# Nanobody edits against a Streptomyces winged helix-turn-helix protein

The target is a winged helix-turn-helix domain-containing protein from Streptomyces.

Target sequence: MAETPQKAFRPQILVALYQLGGAASKQATIRRIAELYGAKLSEEDWRPCMTRPEPRWQNLVAWERNDLVRDGLLERGSPRDTWTLTEAGEAEARRT

Starting nanobody, numbered sequentially along the chain: EVQLVESGGGLVQAGGSLRLSCVASGIDLDDYLSAWYRQPPGNERDWVATILGPVKVYADSVKGRFTVSRDNAKNTLYLQMNSLEPEDTATYYCWDDDDSIWGQGTLVTVSS

In silico complex, binder last:
């Protein structure tokens, strides 16, 4: 199975946050993504990177979150651990 | 102080079973991703299994033979190892994402 590219996690993040009420901690968001999509992710997605113990997909999700903030779909967080959909992000999550 | 302590390792014949335990103190395992790794003699540490909430995933080499589980009341992570083979010989470590901490390991030796 080919590994999932970073951009493929964009709709997963948006849907997870939408289901969590529009805002959640990074940890809660990661857990929700695992509940919704984890069984469909490949062994390569779950296998940790060489020097880091967490799953590869968890790192890619964190990177894609930064892109979502840049693109105006997530708020620049405060507190830092909270991921929050903007109005545009919520609209995008509904279409997904 | 945050600690993970593995136990349950030992010598077992091929085809046998063992259950490893990892007791956590200072953190709650339930909220975070937990995983088992193993380091065969002279080799690098390799991923075995991960548990996050209801989701359990395994490396292909152990799928169908190993089961990861968690007992939240005892704050303990388990690895049930069945149909053991000599290539399963390794020091087994648990890891938790809360503080990115490792246990000290428990040695499993599988003889033919």
């Amino acid at each position: 199975m080919a590994e999932t590219p970073q951009k493929a996690f964009r709709p997963q993040i948006l849907v997870a946050l939408y289901q969590l009420g529009g805002a959640a901690s990074k940890q809660a968001t990661i857990r929700r993504i695992a509940e919704l999509y984890g069984a469909k992710l490949s062994e390569e997605d779950w296998r940790p990177c060489m020097t880091r113990p967490e799953p590869r997909w968890q790192n890619l999700v964190a990177w894609e979150r930064n892109d979502l903030v840049r693109d105006g779909l997530l708020e620049r967080g405060s507190p830092r651990d909270t991921w929050t959909l903007t109005e545009a992000g919520e609209a995008e999550a509904r279409r997904t | 102080e945050v600690q993970l302590v593995e136990s349950g390792g030992g010598l077992v014949q091929a085809g046998g079973s063992l259950r490893l335990s990892c007791v956590a103190s200072g953190i709650d395992l339930d909220d975070y991703l937990s995983a088992w790794y193993r380091q065969p003699p002279g080799n690098e540490r390799d991923w075995v299994a991960t548990i996050l909430g209801p989701v359990k995933v395994y490396a292909d080499s152990v799928k169908g033979r190993f089961t990861v589980s968690r007992d939240n009341a005892k704050n303990t992570l388990y690895l049930q190892m069945n149909s053991l083979e000599p290539e399963d010989t390794a020091t087994y470590y648990c890891w938790d994402d809360d503080d990115s901490i490792w246990g000290q390991g428990t040695l499993v030796t599988v003889s033919s």

All structures and outcomes are computed predictions, not experimental measurements.

1. Checked in silico, D97N looks like a wash, and the starting design remains the parent. In CDR3, D97 hydrogen-bonds to target Q58 but lies near the similarly charged target E54. Asparagine keeps the bond and removes the charge, which alone brings no evident benefit.

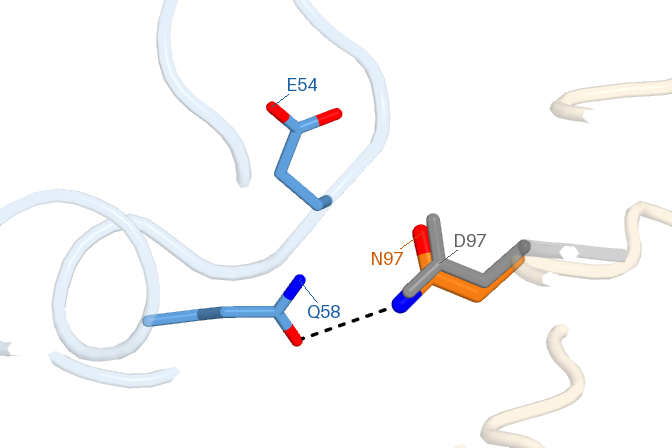
D97N beside target E54 and Q58, with the old side chain gray, the new one orange and target residues blue. In every panel, a dashed line is a polar contact in that particular model; a bond that most other predictions lack is treated as absent in the text.

2. For mutant T50I, predicted binding is diminished, and the edit is dropped. Both side chains at this CDR2 position rest against target W46. However, binder V55 trades target W46 for E35, and binder D30 loses its backbone hydrogen bond to target R31. The larger isoleucine may disturb the surrounding fit.

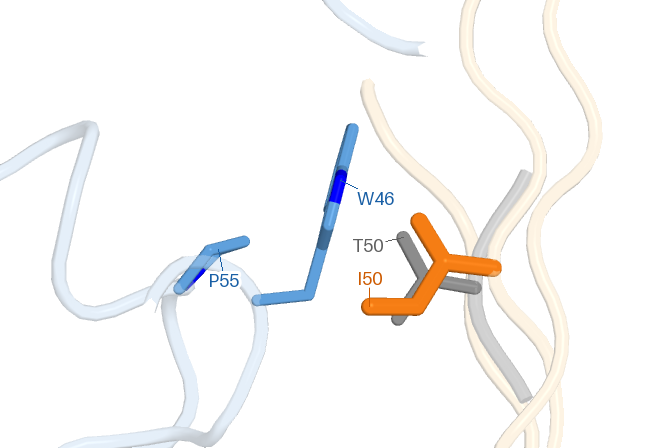
T50I with target W46 and P55.

3. V55F is a predicted improvement on the parent and is carried forward. The CDR2 valine contacts target A34 and W46; phenylalanine also reaches G38, and binder L52 gains contact with target W46. Binder D31 and D60 lose backbone hydrogen bonds, and Y37 leaves target P48. Alanine and glycine leave room on a helix surface, and covering it with a ring plausibly outweighs those losses.

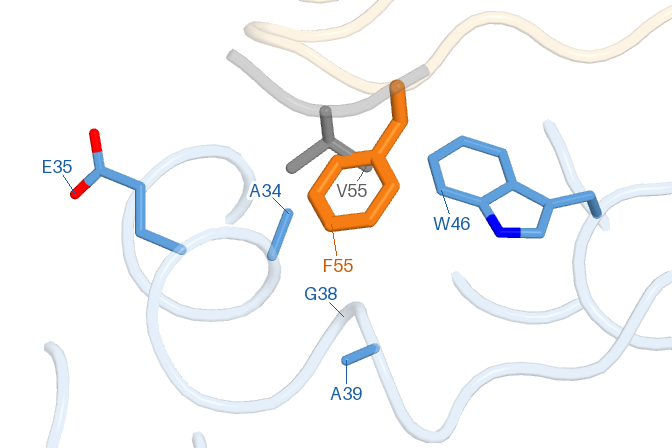
V55F with target A34, E35, G38, A39 and W46.

4. In the L52F+F55D variant, the modelled interaction is greatly weakened, and neither CDR2 edit is kept. F52 retains target A34 and W46 but loses leucine's contacts with R31 and W57. D55 only grazes target A34 and E35, giving up the ring's coverage. A carboxylate probably suits this nonpolar patch and its acidic neighbor poorly, although the two effects are not separated.

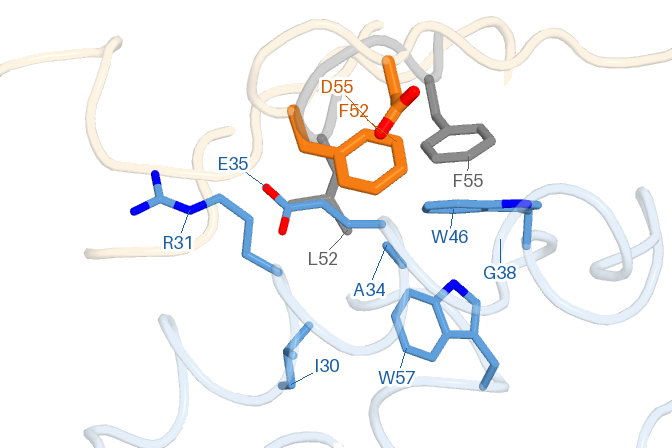
L52F+F55D with target R31, A34, E35, G38, W46 and W57.

5. By computation, T50M looks like a downgrade, and the parent stands. Methionine leaves target W46 for the loop residues P48 and P55, while binder D97 loses its hydrogen bond to target Q58. Together with T50I, this suggests that a larger hydrophobic side chain here costs contacts elsewhere.

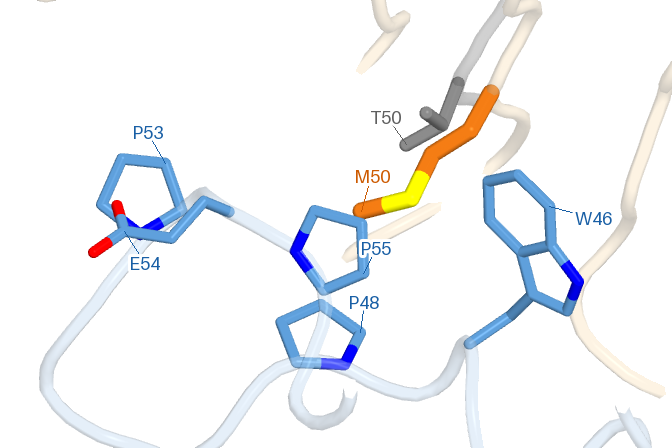
T50M with target W46, P48, P53, E54 and P55.

6. For mutant L52V+Y58H+W95N, predicted binding is sharply diminished, and all three edits are discarded. V52 keeps target R31 and A34 but no longer reaches W46 or W57. Binder position 58, in CDR2, has no stable contact before or after. In CDR3, asparagine gives up tryptophan's contacts with target P53 and E54. Lost nonpolar surface at 52 or 95 could account for the decline.

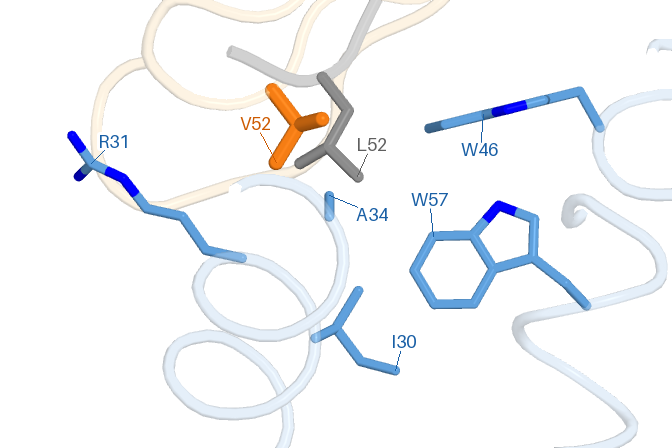
L52V with target I30, R31, A34, W46 and W57.

7. F55Y gives essentially no predicted change from the parent, so phenylalanine stays. Tyrosine covers the same target residues, A34, G38 and W46, and adds a hydrogen bond to the backbone of A39. The shared ring seems to be what matters; the new bond may only repay the cost of taking the hydroxyl out of water.

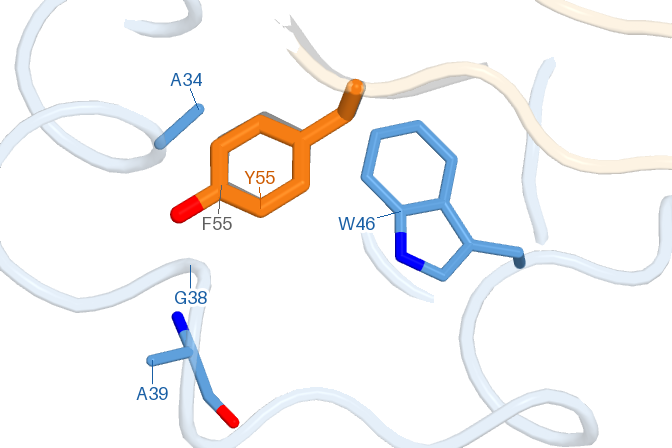
F55Y with target A34, G38, A39 and W46.

8. In the W95N variant, the predicted interaction is greatly weakened, and tryptophan is retained. In the parent, its broad ring lies against target P53 and E54, a typical pairing of an aromatic face with proline. The variant cannot be placed reliably on the target, so its contacts are unknown. W95 appears to be an anchor, and its loss could suffice to explain design 6.

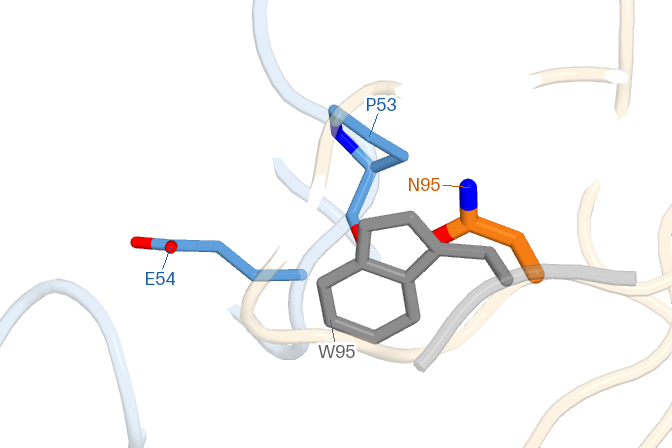
W95N with target P53 and E54.

9. Checked in silico, L33M+F55L looks like a downgrade and is not kept. The binder shifts on the target, and CDR1 residue 33 moves from target P55 to W46. L55 keeps the ring's partners and adds target A39, but binder L52 loses target A34 and W46. The rearrangement may loosen the CDR2 fit, and either edit could be responsible.

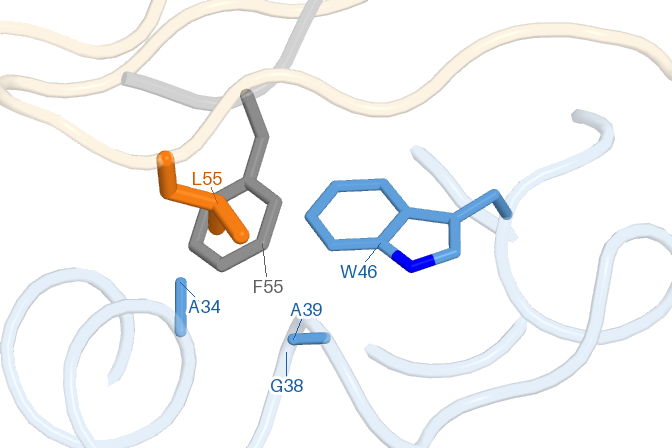
F55L with target A34, G38, A39 and W46.

10. For mutant D31V+L52V, computed binding is diminished, leaving the parent unchanged. CDR1 residue 31 only brushes target R31 in either form. V52 contacts target R31, A34 and W46 but not W57, and binder F55 exchanges target A34 for A39. Valine's shorter reach at 52 is a plausible cause, though it is never tested alone.

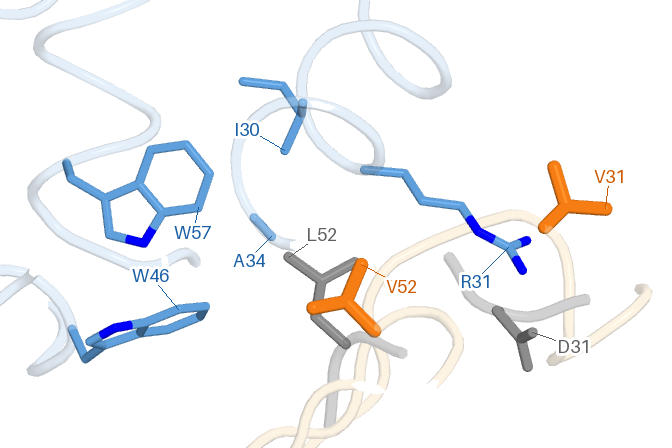
D31V+L52V with target I30, R31, A34, W46 and W57.

11. Y32F+L33T+D97N is a predicted improvement and becomes the parent. In CDR1, F32 keeps target Q27 but loses R31, while T33 stays against target P55 and adds a hydrogen bond to Q58. N97 now bonds to target Q27 as well as Q58, and binder D60 gains a salt bridge to target R47. Neutral polar groups seem to suit these glutamines, whose amides both donate and accept hydrogen bonds. D97N alone makes little difference in design 1, so the gain probably involves the other edits or the combination.

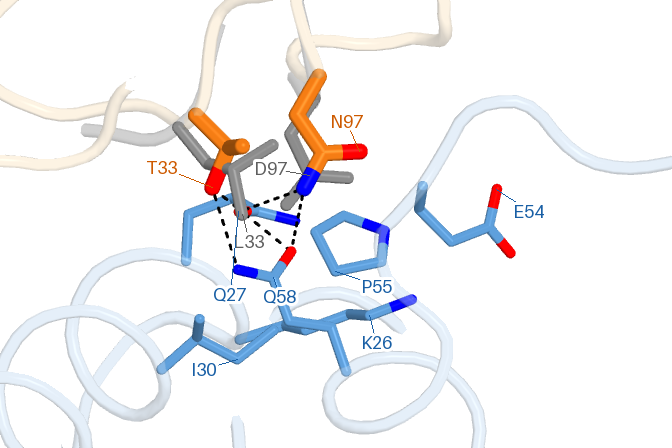
L33T+D97N with target K26, Q27, I30, E54, P55 and Q58.

12. In the D31T+G53L variant, the modelled interaction is preserved, and the pair is not adopted. D31 grazes target Q27 and R31, and threonine grazes only the latter. In CDR2, G53 has no stable contact, and leucine just skims target R31. Neither new side chain engages much, consistent with the outcome.

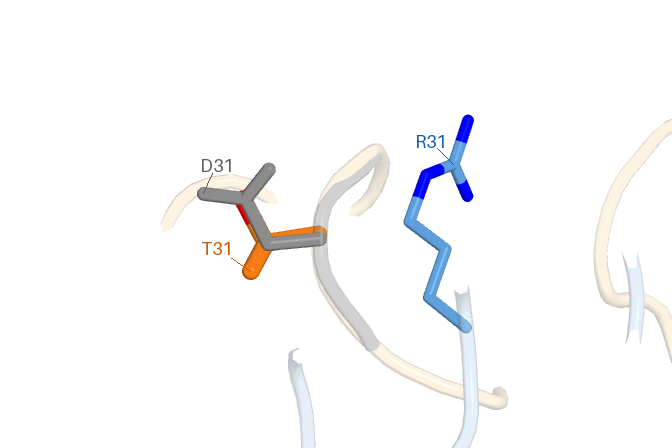
D31T with target R31.

13. By computation, G53L+P54K looks like an upgrade, and both edits are carried forward. L53 now lies along target helix residues R31, A34 and E35, offering nonpolar surface that glycine lacks. Binder residue 54 has no lasting contact as proline or lysine. Because the same leucine hardly engages in design 12, replacing the rigid proline may let CDR2 seat it, although no design isolates either edit.

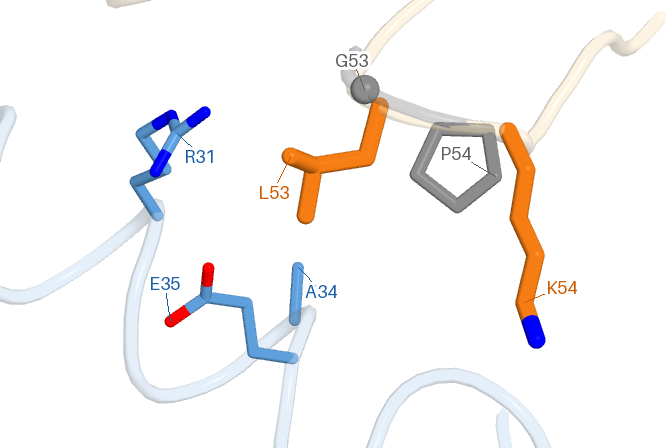
G53L+P54K with target R31, A34 and E35.

14. For mutant D28T+D30S+F55V, predicted binding is diminished, and the parent stands. In CDR1, residue 28 has no stable contact in either form, while S30 loses aspartate's salt bridge and backbone hydrogen bond to target R31. Binder D31 forms a salt bridge to that arginine instead. V55 keeps target W46 but loses A34 and G38. That reversal of design 3 probably contributes, and the loss of D30 may too.

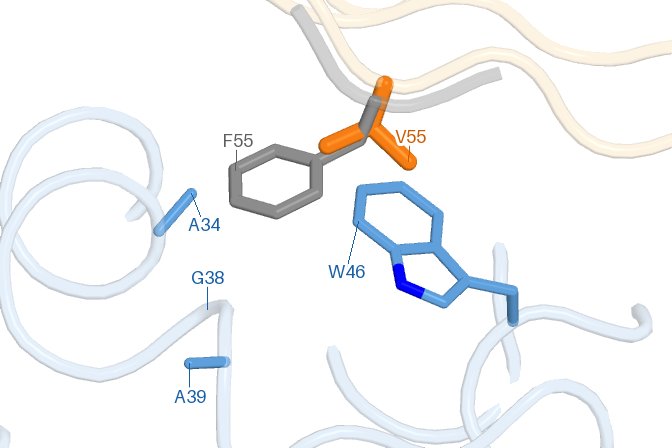
F55V with target A34, G38, A39 and W46.

15. F32D shows no clear predicted change from the parent and is not adopted. Phenylalanine rests against target Q27, which aspartate scarcely reaches. Binder D30 loses its bonds to target R31 and binder N97 its bond to target Q27, while binder T33 settles against target Q58. The contacts do not explain why these losses are tolerated.

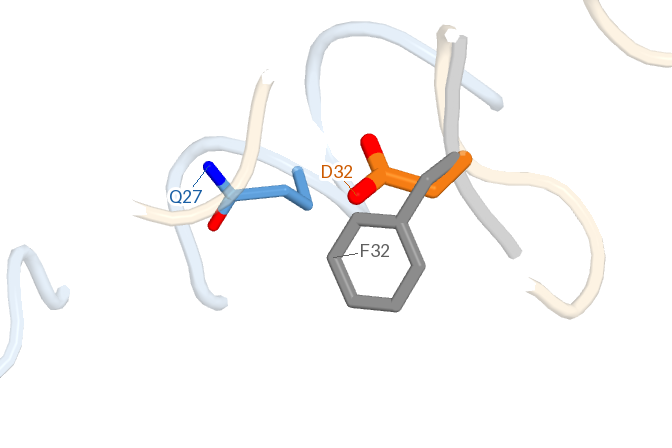
F32D with target Q27.

16. In the L52A+N97G variant, the predicted interaction is weakened, and both edits are dropped. A52 keeps target W46 but loses A34, as does binder F55. G97 has no side chain to hydrogen-bond with target Q27 and Q58, and binder F32 moves from target Q27 to I30 and R31. Thinner packing and lost polar contacts could each contribute.

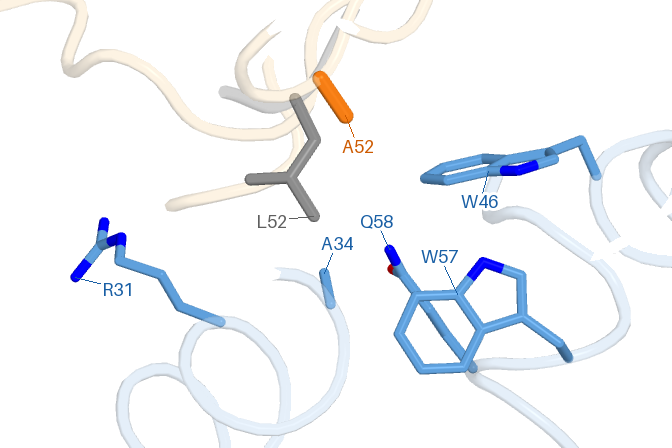
L52A with target R31, A34, W46, W57 and Q58.

17. L53D+F55M is a large predicted regression from the parent and is discarded. D53 gives up leucine's contacts along the helix and places a negative charge near target E35. M55 still covers target A34, G38 and W46, while binder D60 loses its salt bridge to target R47. Repulsion and lost packing at 53 are the likelier explanation, though methionine may share the cost.

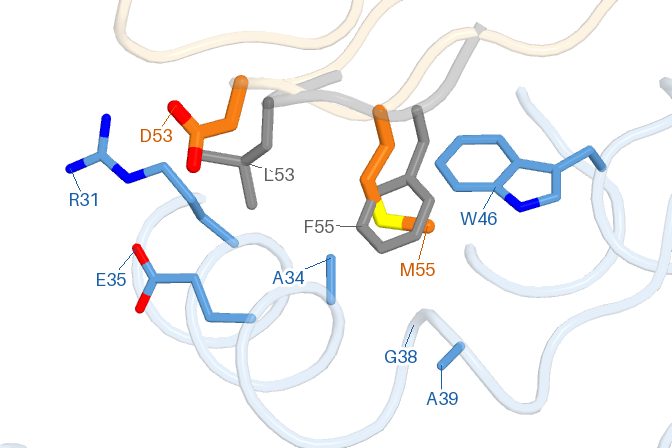
L53D+F55M with target R31, A34, E35, G38, A39 and W46.

The best design overall is design 13, which carries Y32F+L33T+G53L+P54K+V55F+D97N. It is predicted to bind far better than the starting nanobody, and its interface is modelled with confidence.

Final sequence: EVQLVESGGGLVQAGGSLRLSCVASGIDLDDFTSAWYRQPPGNERDWVATILLKFKVYADSVKGRFTVSRDNAKNTLYLQMNSLEPEDTATYYCWDNDDSIWGQGTLVTVSS

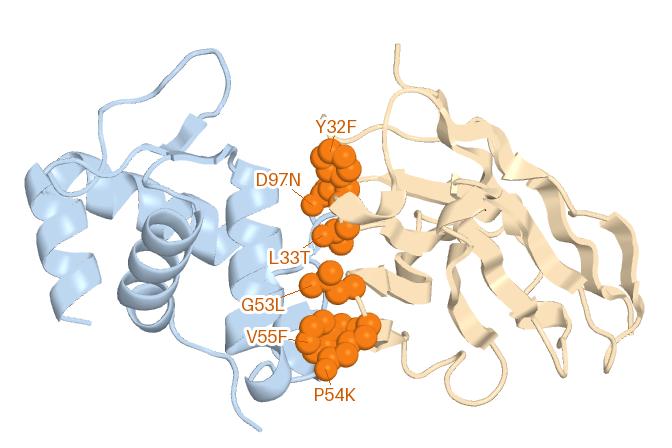
The final complex, with the target pale blue, the binder pale orange and the side chains that differ from the start as orange spheres.

The predictions favor a binder whose CDR2 covers target A34, G38 and W46 with nonpolar side chains: phenylalanine or tyrosine at 55, leucine at 52, and leucine at 53, which is favorable alongside P54K. Binder position 50 does better with compact threonine than with isoleucine or methionine. Against the target loop at P53 and E54, they favor keeping binder W95, with framework Y37 and W102 also meeting that proline.

Around this core, the favored design offers neutral hydrogen-bonding side chains, T33 and N97, to target Q58, with N97 also reaching target Q27. Binder D30, D60 and K63 pair with target R31, R47 and E43, respectively, although design 15 suggests that the first pairing and the ring at 32 are dispensable. The predictions disfavor replacing W95 with a small polar residue and enlarging position 50. On the evidence of combined edits, they also disfavor shortening L52 and placing aspartate at 53 or 55, near target E35.